Antibody variants against Burkholderia thailandensis BTH_I0359

A lone arginine stood out among the acidic side chains on a mostly helical face of BTH_I0359, a protein from Burkholderia thailandensis. That face was the site for a series of antibody Fv variants. All structures and effects on binding were computed, not measured, with each verdict resting on how a structure prediction model rated the interface.

Target sequence: MQMIYNSPNYCVVEFPPQDGHHAMNSGGYEIVDKNAQREIFIDGELAARFREHVKQLIQAEPSLDEVDEFLGQFDSLMTQPVVLH

Starting antibody: VH: QVQLVQSGAEVKKPGASVKVSCKAFGYTFTSLRLHWVRQAPGQGLEWVGWIRPNSGKTNYAQKFQGRVTMTRDTSISTAYMELSRLRSDDTAVYYCARLGVSRFSSAIWGQGTMVTVSS VL: DIQMTQSPSSVSASVGDRVTIACRASESIAIFLNWYQQRPGKAPQLLIYAFKTLHSGVPSRFSGSGSGTDFTLTINSLQPEDFATYYCQQNFRLSPTFGGGTKLEIK

Predicted complex (target, then binder):
């Protein structure tokens, strides 16, 4: 896994596909809302669409506020509290 | 309070150019893209393009490529859209808008600027 | 460009009715769909973003559903102030596009 984005408000962790039978083997992204202390894990088609949008956004050389605005669209889907280890 | 205030109505002849202004209040003008959207009378909404105020980078709809120029003056928090070689079918209300939304920011639309192109 | 198709183009309904408006994208836009309300002579106002999230101040009689390519705006218990035109808009590409609009007329 690799942290690919970190701002005062959000972070994003990429989980590449792995061998085996675990749900994490399909790969995906963890999007963390630091202020609300909530998160979501996305995979499948949503992760593929997310990845495509992120590529477009990066190519446009976005500000942190533009990236945070994009990530904020997931707020209503973030129903799980952040788990600290 | 956050708002976008646009310049007044314009009447132009075919072949002329028009430049519409959009002044931002109550937010950091440089951080988010500002869009231009138009609406011909009785018609739907049509995206024209956006400008990123900090860099001046633009992205135009293919239909307007070559006729539209978007600029800004960050010192007065003002964006501009210039449309050249006007045709009668460019008659529309032109809006500036912030279309992105999150809990940190809201979508905001200017009041609109009527541009009438008539011979 | 992603084409956004709305249906119906207009609808007549009575106060208290339930109204459903459809929006279809030419390719998957995942969750990145907004709904706007435009009253005559006014700028559009955001109702819903991220396909289902109500914008601040929007009454709970409005709701959004769907995903991918097919989305629905629903107005439960229609009120006289809901007379307006409604637009969907994809926010998936950096070049957003709007649906053709649905004019809601109160009988």
């Amino acid at each position: 896994m690799q942290m690919i984005y970190n701002s005062p408000n959000y972070c994003v962790v990429e989980f590449p596909p792995q061998d085996g039978h675990h749900a994490m083997n399909s790969g995906g992204y963890e999007i963390v809302d630091k202020n609300a202390q909530r998160e979501i894990f996305i995979d499948g088609e949503l992760a593929a669409r997310f990845r495509e949008h992120v590529k477009q956004l990066i190519q446009a050389e976005p500000s942190l506020d533009e990236v945070d605005e994009f990530l904020g669209q997931f707020d209503s889907l973030m129903t799980q509290p952040v788990v600290l280890h | 309070q956050v708002q976008l205030v646009q310049s007044g109505a314009e009447v132009k002849k075919p072949g002329a150019s028009v430049k519409v202004s959009c002044k931002a209040f109550g937010y950091t003008f440089t951080s988010l893209r500002l869009h231009w959207v138009r609406q011909a009378p009785g018609q739907g909404l049509e995206w024209v393009g956006w400008i990123r105020p900090n860099s001046g980078k633009t992205n135009y709809a293919q239909k307007f490529q070559g006729r539209v120029t978007m600029t800004r003056d960050t010192s007065i928090s003002t964006a501009y859209m210039e449309l050249s070689r006007l045709r009668s079918d460019d008659t529309a209300v032109y809006y500036c808008a912030r279309l992105g939304v999150s809990r940190f920011s809201s979508a905001i639309w200017g009041q609109g600027t009527m541009v009438t192109v008539s011979s | 460009d992603i084409q956004m198709t709305q249906s119906p183009s207009s609808v007549s309904a009575s106060v208290g009715d339930r109204v459903t408006i459809a929006c279809r994208a030419s390719e998957s836009i995942a969750i990145f769909l907004n709904w706007y309300q435009q009253r005559p002579g006014k700028a559009p106002q955001l109702l819903i973003y991220a396909f289902k999230t109500l914008h601040s101040g929007v009454p709970s009689r409005f709701s959004g559903s769907g995903s991918g390519t097919d989305f629905t705006l629903t107005i439960n218990s229609l009120q006289p102030e809901d007379f307006a035109t409604y637009y969907c808009q994809q926010n998936f590409r950096l070049s957003p596009t709007f649906g053709g609009g649905t004019k809601l007329e109160i009988k």

Residues were numbered sequentially along each chain, without an antibody numbering scheme. At the start, the heavy chain covered target Asp65, Glu66 and Glu69, while the light chain met target Arg49, His53 and a hydrophobic patch around Phe70 and Phe74. Each round was compared with the parent, the best design up to that point.

Round 1 changed light-chain arginine 93, which formed a salt bridge with target Glu52, to serine. Predicted binding was essentially unchanged, and the parent was kept. The serine only grazed target His53 and Gln56. The bridge apparently contributed little, as is common when water competes for charged groups.

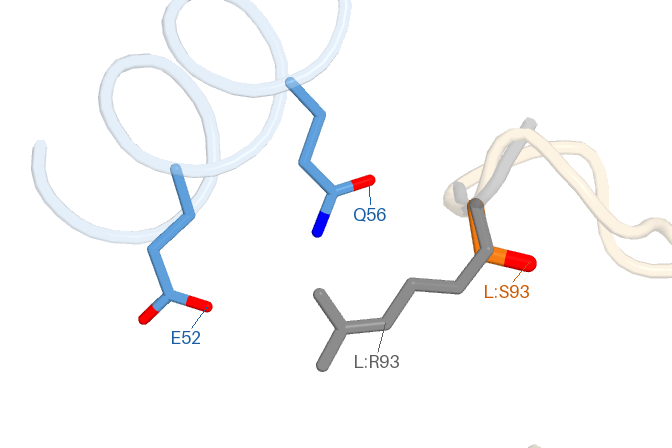
Light-chain arginine 93 (gray) to serine (orange), with target Glu52 and Gln56 in blue. Only one of the repeated predictions is pictured each time, with dashes for its possible hydrogen bonds; the text goes by what most predictions agree on, which may be fewer bonds.

Round 2 changed heavy-chain serine 31 to arginine and heavy-chain phenylalanine 104 to valine. The serine had hydrogen-bonded to target Asp65 and, through its backbone, Ser63; the phenylalanine had rested against target Asn9 and Tyr10. The calculation slightly disfavored the pair. The arginine made a salt bridge with Asp65, but the valine found no lasting contact. Either the lost aromatic packing or the bulkier residue at 31 could have been responsible.

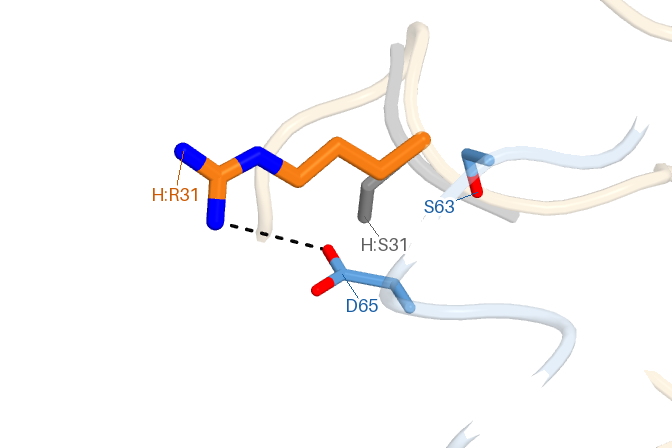
Heavy-chain serine 31 to arginine, with target Ser63 and Asp65.

Round 3 combined heavy-chain glycine 100 to phenylalanine with light-chain phenylalanine 92 to leucine. The glycine had scarcely reached target Glu69, while the old ring had lain against target Arg49, Glu52 and His53. The variant was about level by the score, so the parent stayed. Heavy-chain Phe100 met target His53, Glu69 and Phe70, and light-chain Leu92 still covered Arg49 and Glu52. Hydrogen bonds lost elsewhere may have offset the added packing.

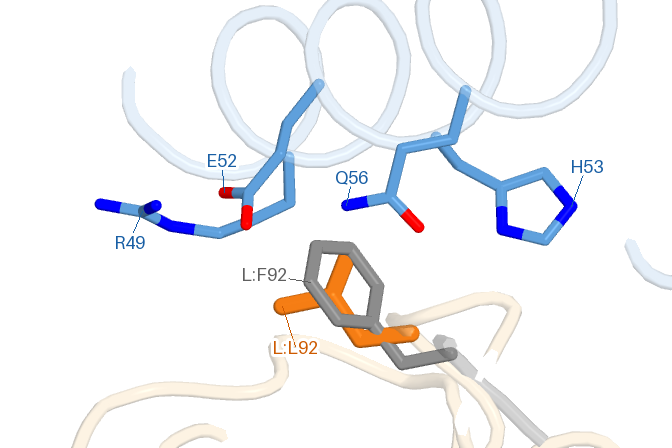
Light-chain phenylalanine 92 to leucine, with target Arg49, Glu52, His53 and Gln56.

Round 4 changed heavy-chain arginine 52 to histidine and light-chain isoleucine 31 to valine. The arginine had paired with target Glu66 and hydrogen-bonded to the Ala60 backbone; the isoleucine had touched target Phe74 and Leu77. The calculation showed no clear preference, and neither substitution was kept. The histidine hydrogen-bonded to Glu66 and the valine retained Phe74, so the smaller residues probably preserved enough of both roles.

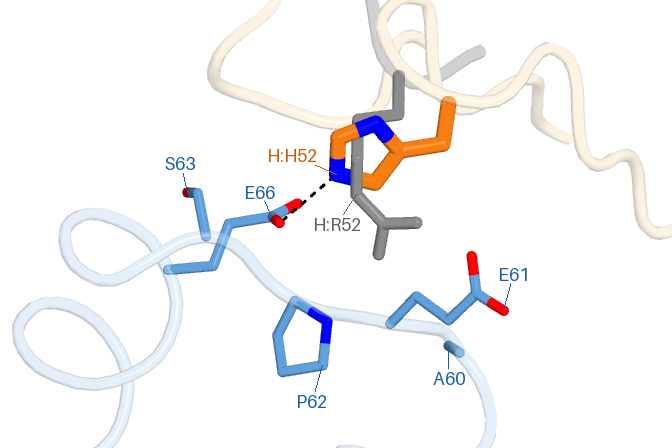
Heavy-chain arginine 52 to histidine, with target Ala60, Glu61, Pro62, Ser63 and Glu66.

Round 5 joined heavy-chain serine 31 to arginine with two light-chain substitutions, isoleucine 31 to valine and alanine 50 to threonine. On the target, the serine had contacted Ser63 and Asp65, the isoleucine Phe74 and Leu77, and the alanine Gln73. Predicted binding was reduced. The arginine again bridged to Asp65, the valine shifted to target Leu46, and the threonine bonded to the Gln73 backbone, while light-chain Phe32 lost its packing on Gln73. No cause was isolated, although arginine at heavy-chain 31 had now appeared in two disfavored variants.

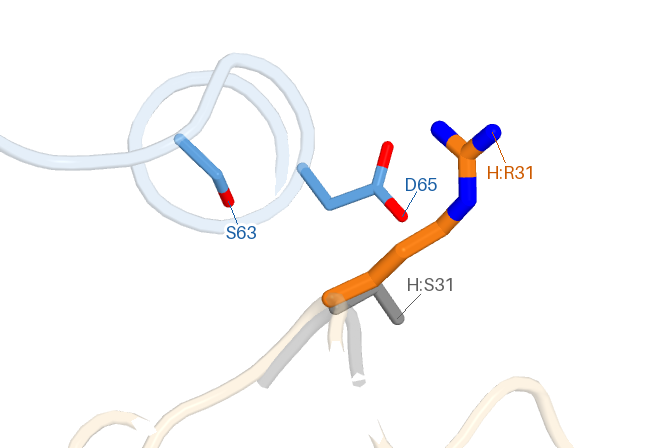
Heavy-chain serine 31 to arginine, beside target Ser63 and Asp65.

Round 6 changed only heavy-chain leucine 32, which lay against target Asp65, Glu66 and Glu69, to tyrosine. Predicted binding was improved, and this variant became the parent. The tyrosine touched the same residues, and neighboring heavy-chain Arg33 gained a backbone hydrogen bond to Glu66. A broad ring with a polar hydroxyl plausibly suited this acidic surface better than a purely hydrocarbon side chain.

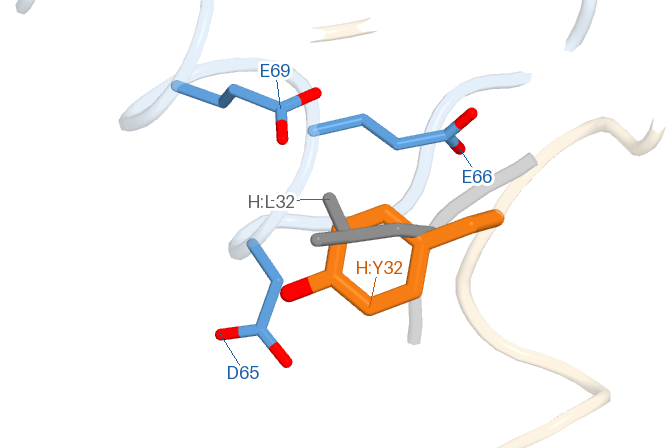
Heavy-chain leucine 32 to tyrosine, with target Asp65, Glu66 and Glu69.

Round 7 made two heavy-chain substitutions, asparagine 54 to serine and valine 101 to alanine. The asparagine had no persistent target contact, and the valine only brushed target Glu69 and Gln73. The pair was superior by the score and was carried forward. Neither new residue added contacts, but heavy-chain Arg98 gained a salt bridge with Glu69. Smaller side chains may have let the loops settle differently, though the direct contacts did not explain the gain.

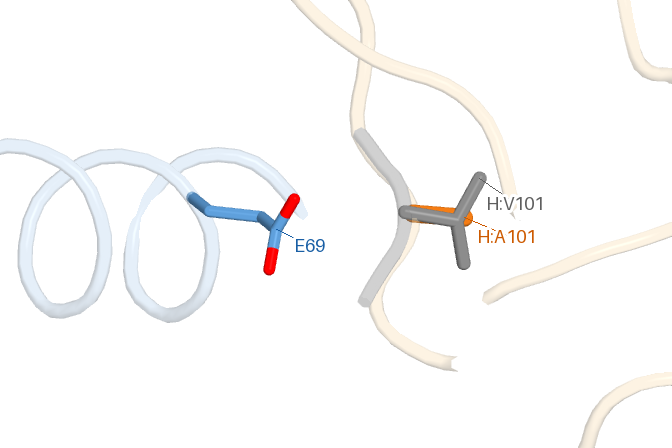
Heavy-chain valine 101 to alanine, with target Glu69.

Round 8 changed heavy-chain arginine 52 to tyrosine, heavy-chain phenylalanine 104 to tyrosine and light-chain phenylalanine 92 to glutamate. The arginine had engaged target Ala60, Glu61 and Glu66, the heavy-chain ring target Tyr10, and the light-chain ring target Arg49, Glu52 and His53. The combination was inferior by the score. Heavy-chain Tyr52 bonded only to the target Ser63 backbone, heavy-chain Tyr104 added hydrogen bonds to target Asp33 and Asn35, and the glutamate paired with Arg49. These polar gains may not have repaid the lost bridge at 52 and packing at 92.

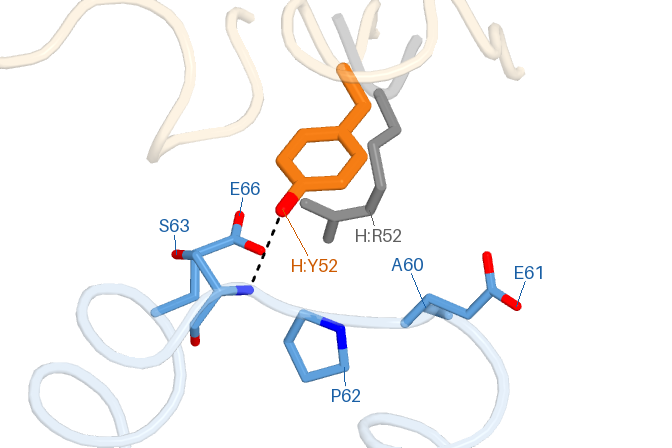
Heavy-chain arginine 52 to tyrosine, with target Ala60, Glu61, Pro62, Ser63 and Glu66.

Round 9 changed heavy-chain arginine 52 to asparagine and heavy-chain glycine 100 to isoleucine. The arginine had bridged to target Glu66 and bonded to the backbone of Ala60 and Glu61, while the glycine sat at the edge of target Glu69. Predicted binding was about the same, and the parent remained. The asparagine kept those backbone bonds and the isoleucine met target Glu69 and Phe70, but heavy-chain Arg98 lost its salt bridge. New packing seemingly balanced lost charge pairing.

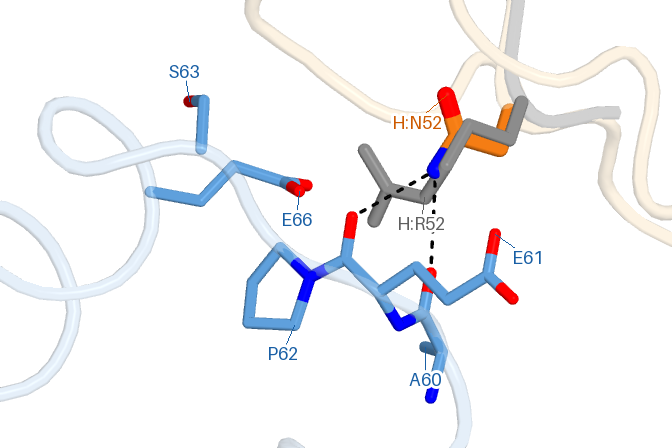
Heavy-chain arginine 52 to asparagine, with target Ala60, Glu61, Pro62, Ser63 and Glu66.

Round 10 changed heavy-chain serine 55 to tyrosine, heavy-chain lysine 57 to threonine and light-chain phenylalanine 92 to lysine. The serine had skimmed target Glu61, the lysine had hydrogen-bonded to the target Gln59 backbone, and the phenylalanine had covered target Arg49, Glu52 and His53. The calculation strongly disfavored this set. The tyrosine leaned on Glu61, but the threonine lost hold of the target. Light-chain Lys92 paired with Glu52 while sitting close to positively charged Arg49, so repulsion probably compounded the lost packing and hydrogen bonding.

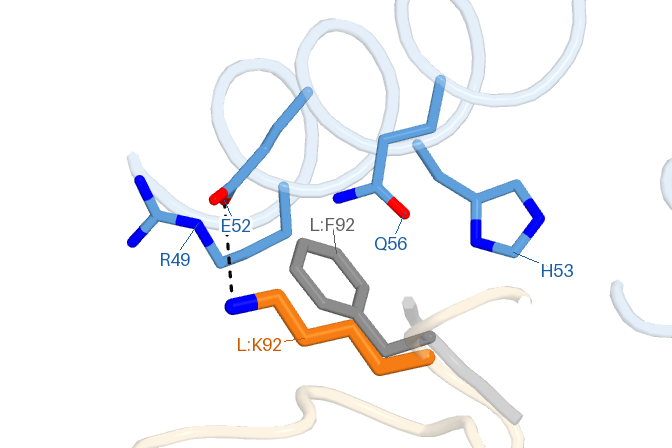
Light-chain phenylalanine 92 to lysine, with target Arg49, Glu52, His53 and Gln56.

Round 11 changed heavy-chain tryptophan 50 to phenylalanine, heavy-chain lysine 57 to serine and light-chain arginine 93 to leucine. Their respective target partners had been Ala60, the Gln59 backbone and Glu52, with the arginine also near target Arg49. Predicted binding was greatly reduced. Neither new heavy-chain residue held a contact, and the leucine hardly reached target Gln56. Because round 1 had tolerated losing the arginine, albeit in an earlier parent, the heavy-chain substitutions were the likelier cause.

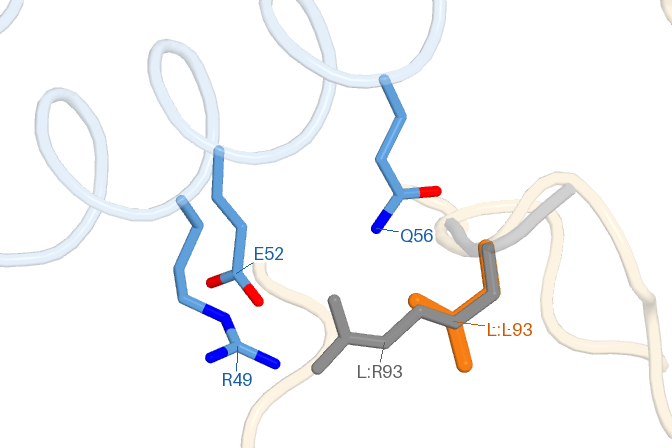
Light-chain arginine 93 to leucine, with target Arg49, Glu52 and Gln56.

Round 12 changed heavy-chain arginine 103 to proline, heavy-chain serine 106 to glycine and light-chain phenylalanine 32 to leucine. The arginine had formed salt bridges with target Asp33 and Asp75, the serine had no stable partner, and the phenylalanine had touched target Phe70, Gln73 and Phe74. The calculation favored the variant, which became the parent. The proline nestled against target Gly72 and Asp75, and the leucine against target His53, Phe70 and Gln73. Proline restricts a backbone and glycine frees it, so a better loop shape was one possible reason, but no substitution could be credited alone.

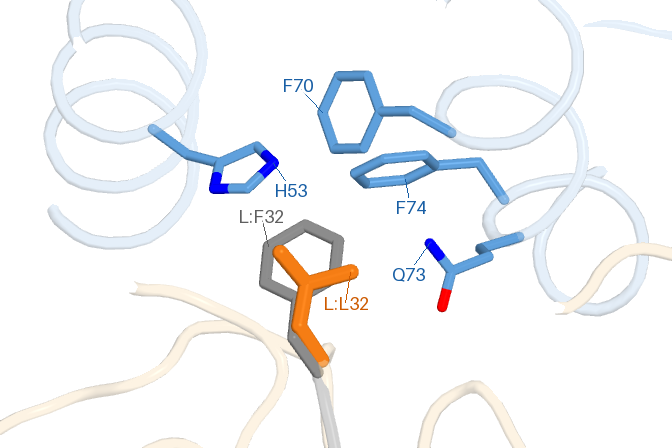
Light-chain phenylalanine 32 to leucine, with target His53, Phe70, Gln73 and Phe74.

Round 13 changed light-chain lysine 52 to methionine and light-chain leucine 94 to methionine. The lysine had lightly touched target Ser76 and Leu77; the leucine had contacted target Gln56 and Ala60. Predicted binding was effectively unchanged, so the parent stood. Light-chain Met52 stayed peripheral, while light-chain Met94 added target Leu57 but lost a backbone hydrogen bond to Gln56, perhaps an even trade.

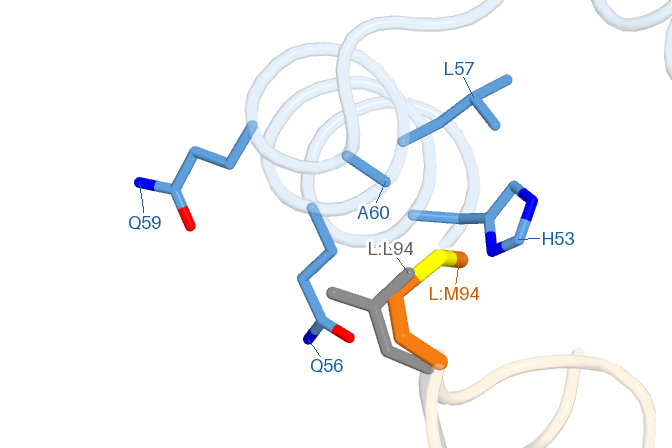
Light-chain leucine 94 to methionine, with target His53, Gln56, Leu57, Gln59 and Ala60.

Round 14 changed heavy-chain tyrosine 32 to lysine and light-chain lysine 52 to serine. The tyrosine had spanned target Asp65, Glu66 and Glu69, and the old lysine had grazed target Ser76 and Leu77. By the score, the pair was inferior. Heavy-chain Lys32 touched Glu66 and bridged to Glu69, but heavy-chain Arg98 lost its own bridge there and heavy-chain Ser31 let go of Asp65. Since light-chain 52 remained marginal, losing the ring was the more probable cause.

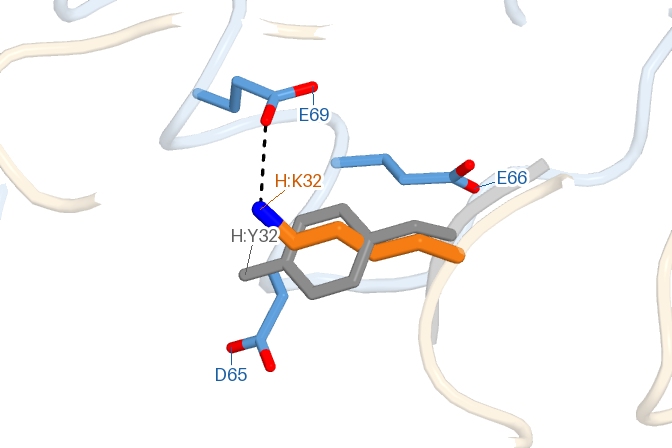
Heavy-chain tyrosine 32 to lysine, with target Asp65, Glu66 and Glu69.

The best design overall came from round 12. It carried heavy-chain Tyr32, Ser54, Ala101, Pro103 and Gly106 with light-chain Leu32. Its predicted binding was greatly improved over the start, and its interface was modelled with confidence.

Best design: VH: QVQLVQSGAEVKKPGASVKVSCKAFGYTFTSYRLHWVRQAPGQGLEWVGWIRPSSGKTNYAQKFQGRVTMTRDTSISTAYMELSRLRSDDTAVYYCARLGASPFSGAIWGQGTMVTVSS VL: DIQMTQSPSSVSASVGDRVTIACRASESIAILLNWYQQRPGKAPQLLIYAFKTLHSGVPSRFSGSGSGTDFTLTINSLQPEDFATYYCQQNFRLSPTFGGGTKLEIK

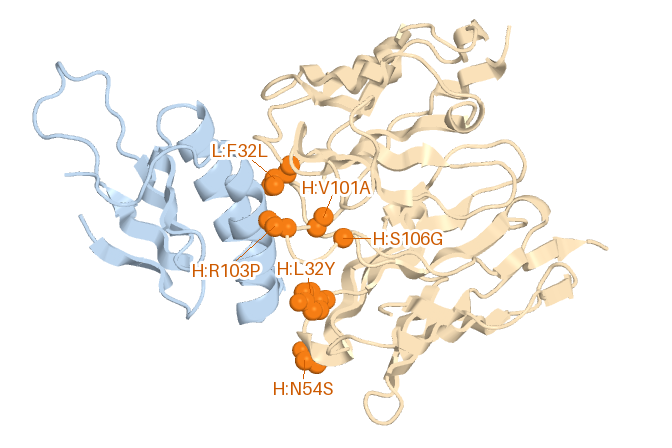
The whole final complex, with the target pale blue, the antibody pale orange and side chains that differ from the start as orange spheres.

Against the target's acidic Asp65, Glu66 and Glu69, the predictions favored tyrosine at heavy-chain 32, the only gain traced to a single substitution, alongside a small serine at heavy-chain 31 and arginines at 33 and 98. Near target Gln59 and Ala60, they favored keeping the large ring of heavy-chain Trp50 and the long reach of heavy-chain Lys57, while heavy-chain 52 tolerated smaller hydrogen-bonding residues. In the light chain, the preferred designs had hydrophobic side chains at 92, beside target Arg49 and Glu52, and at 31 and 32, over the patch around target Phe70 and Phe74. Compact residues at heavy-chain 54, 101, 103 and 106 were favored in combinations.

The choices to avoid, all inferred from grouped substitutions, were either charge at light-chain 92, shorter residues at heavy-chain 50 and 57, and heavy-chain Arg31, Lys32 or Tyr52. Acidic as this target was, the predictions appeared to favor close fit over additional salt bridges.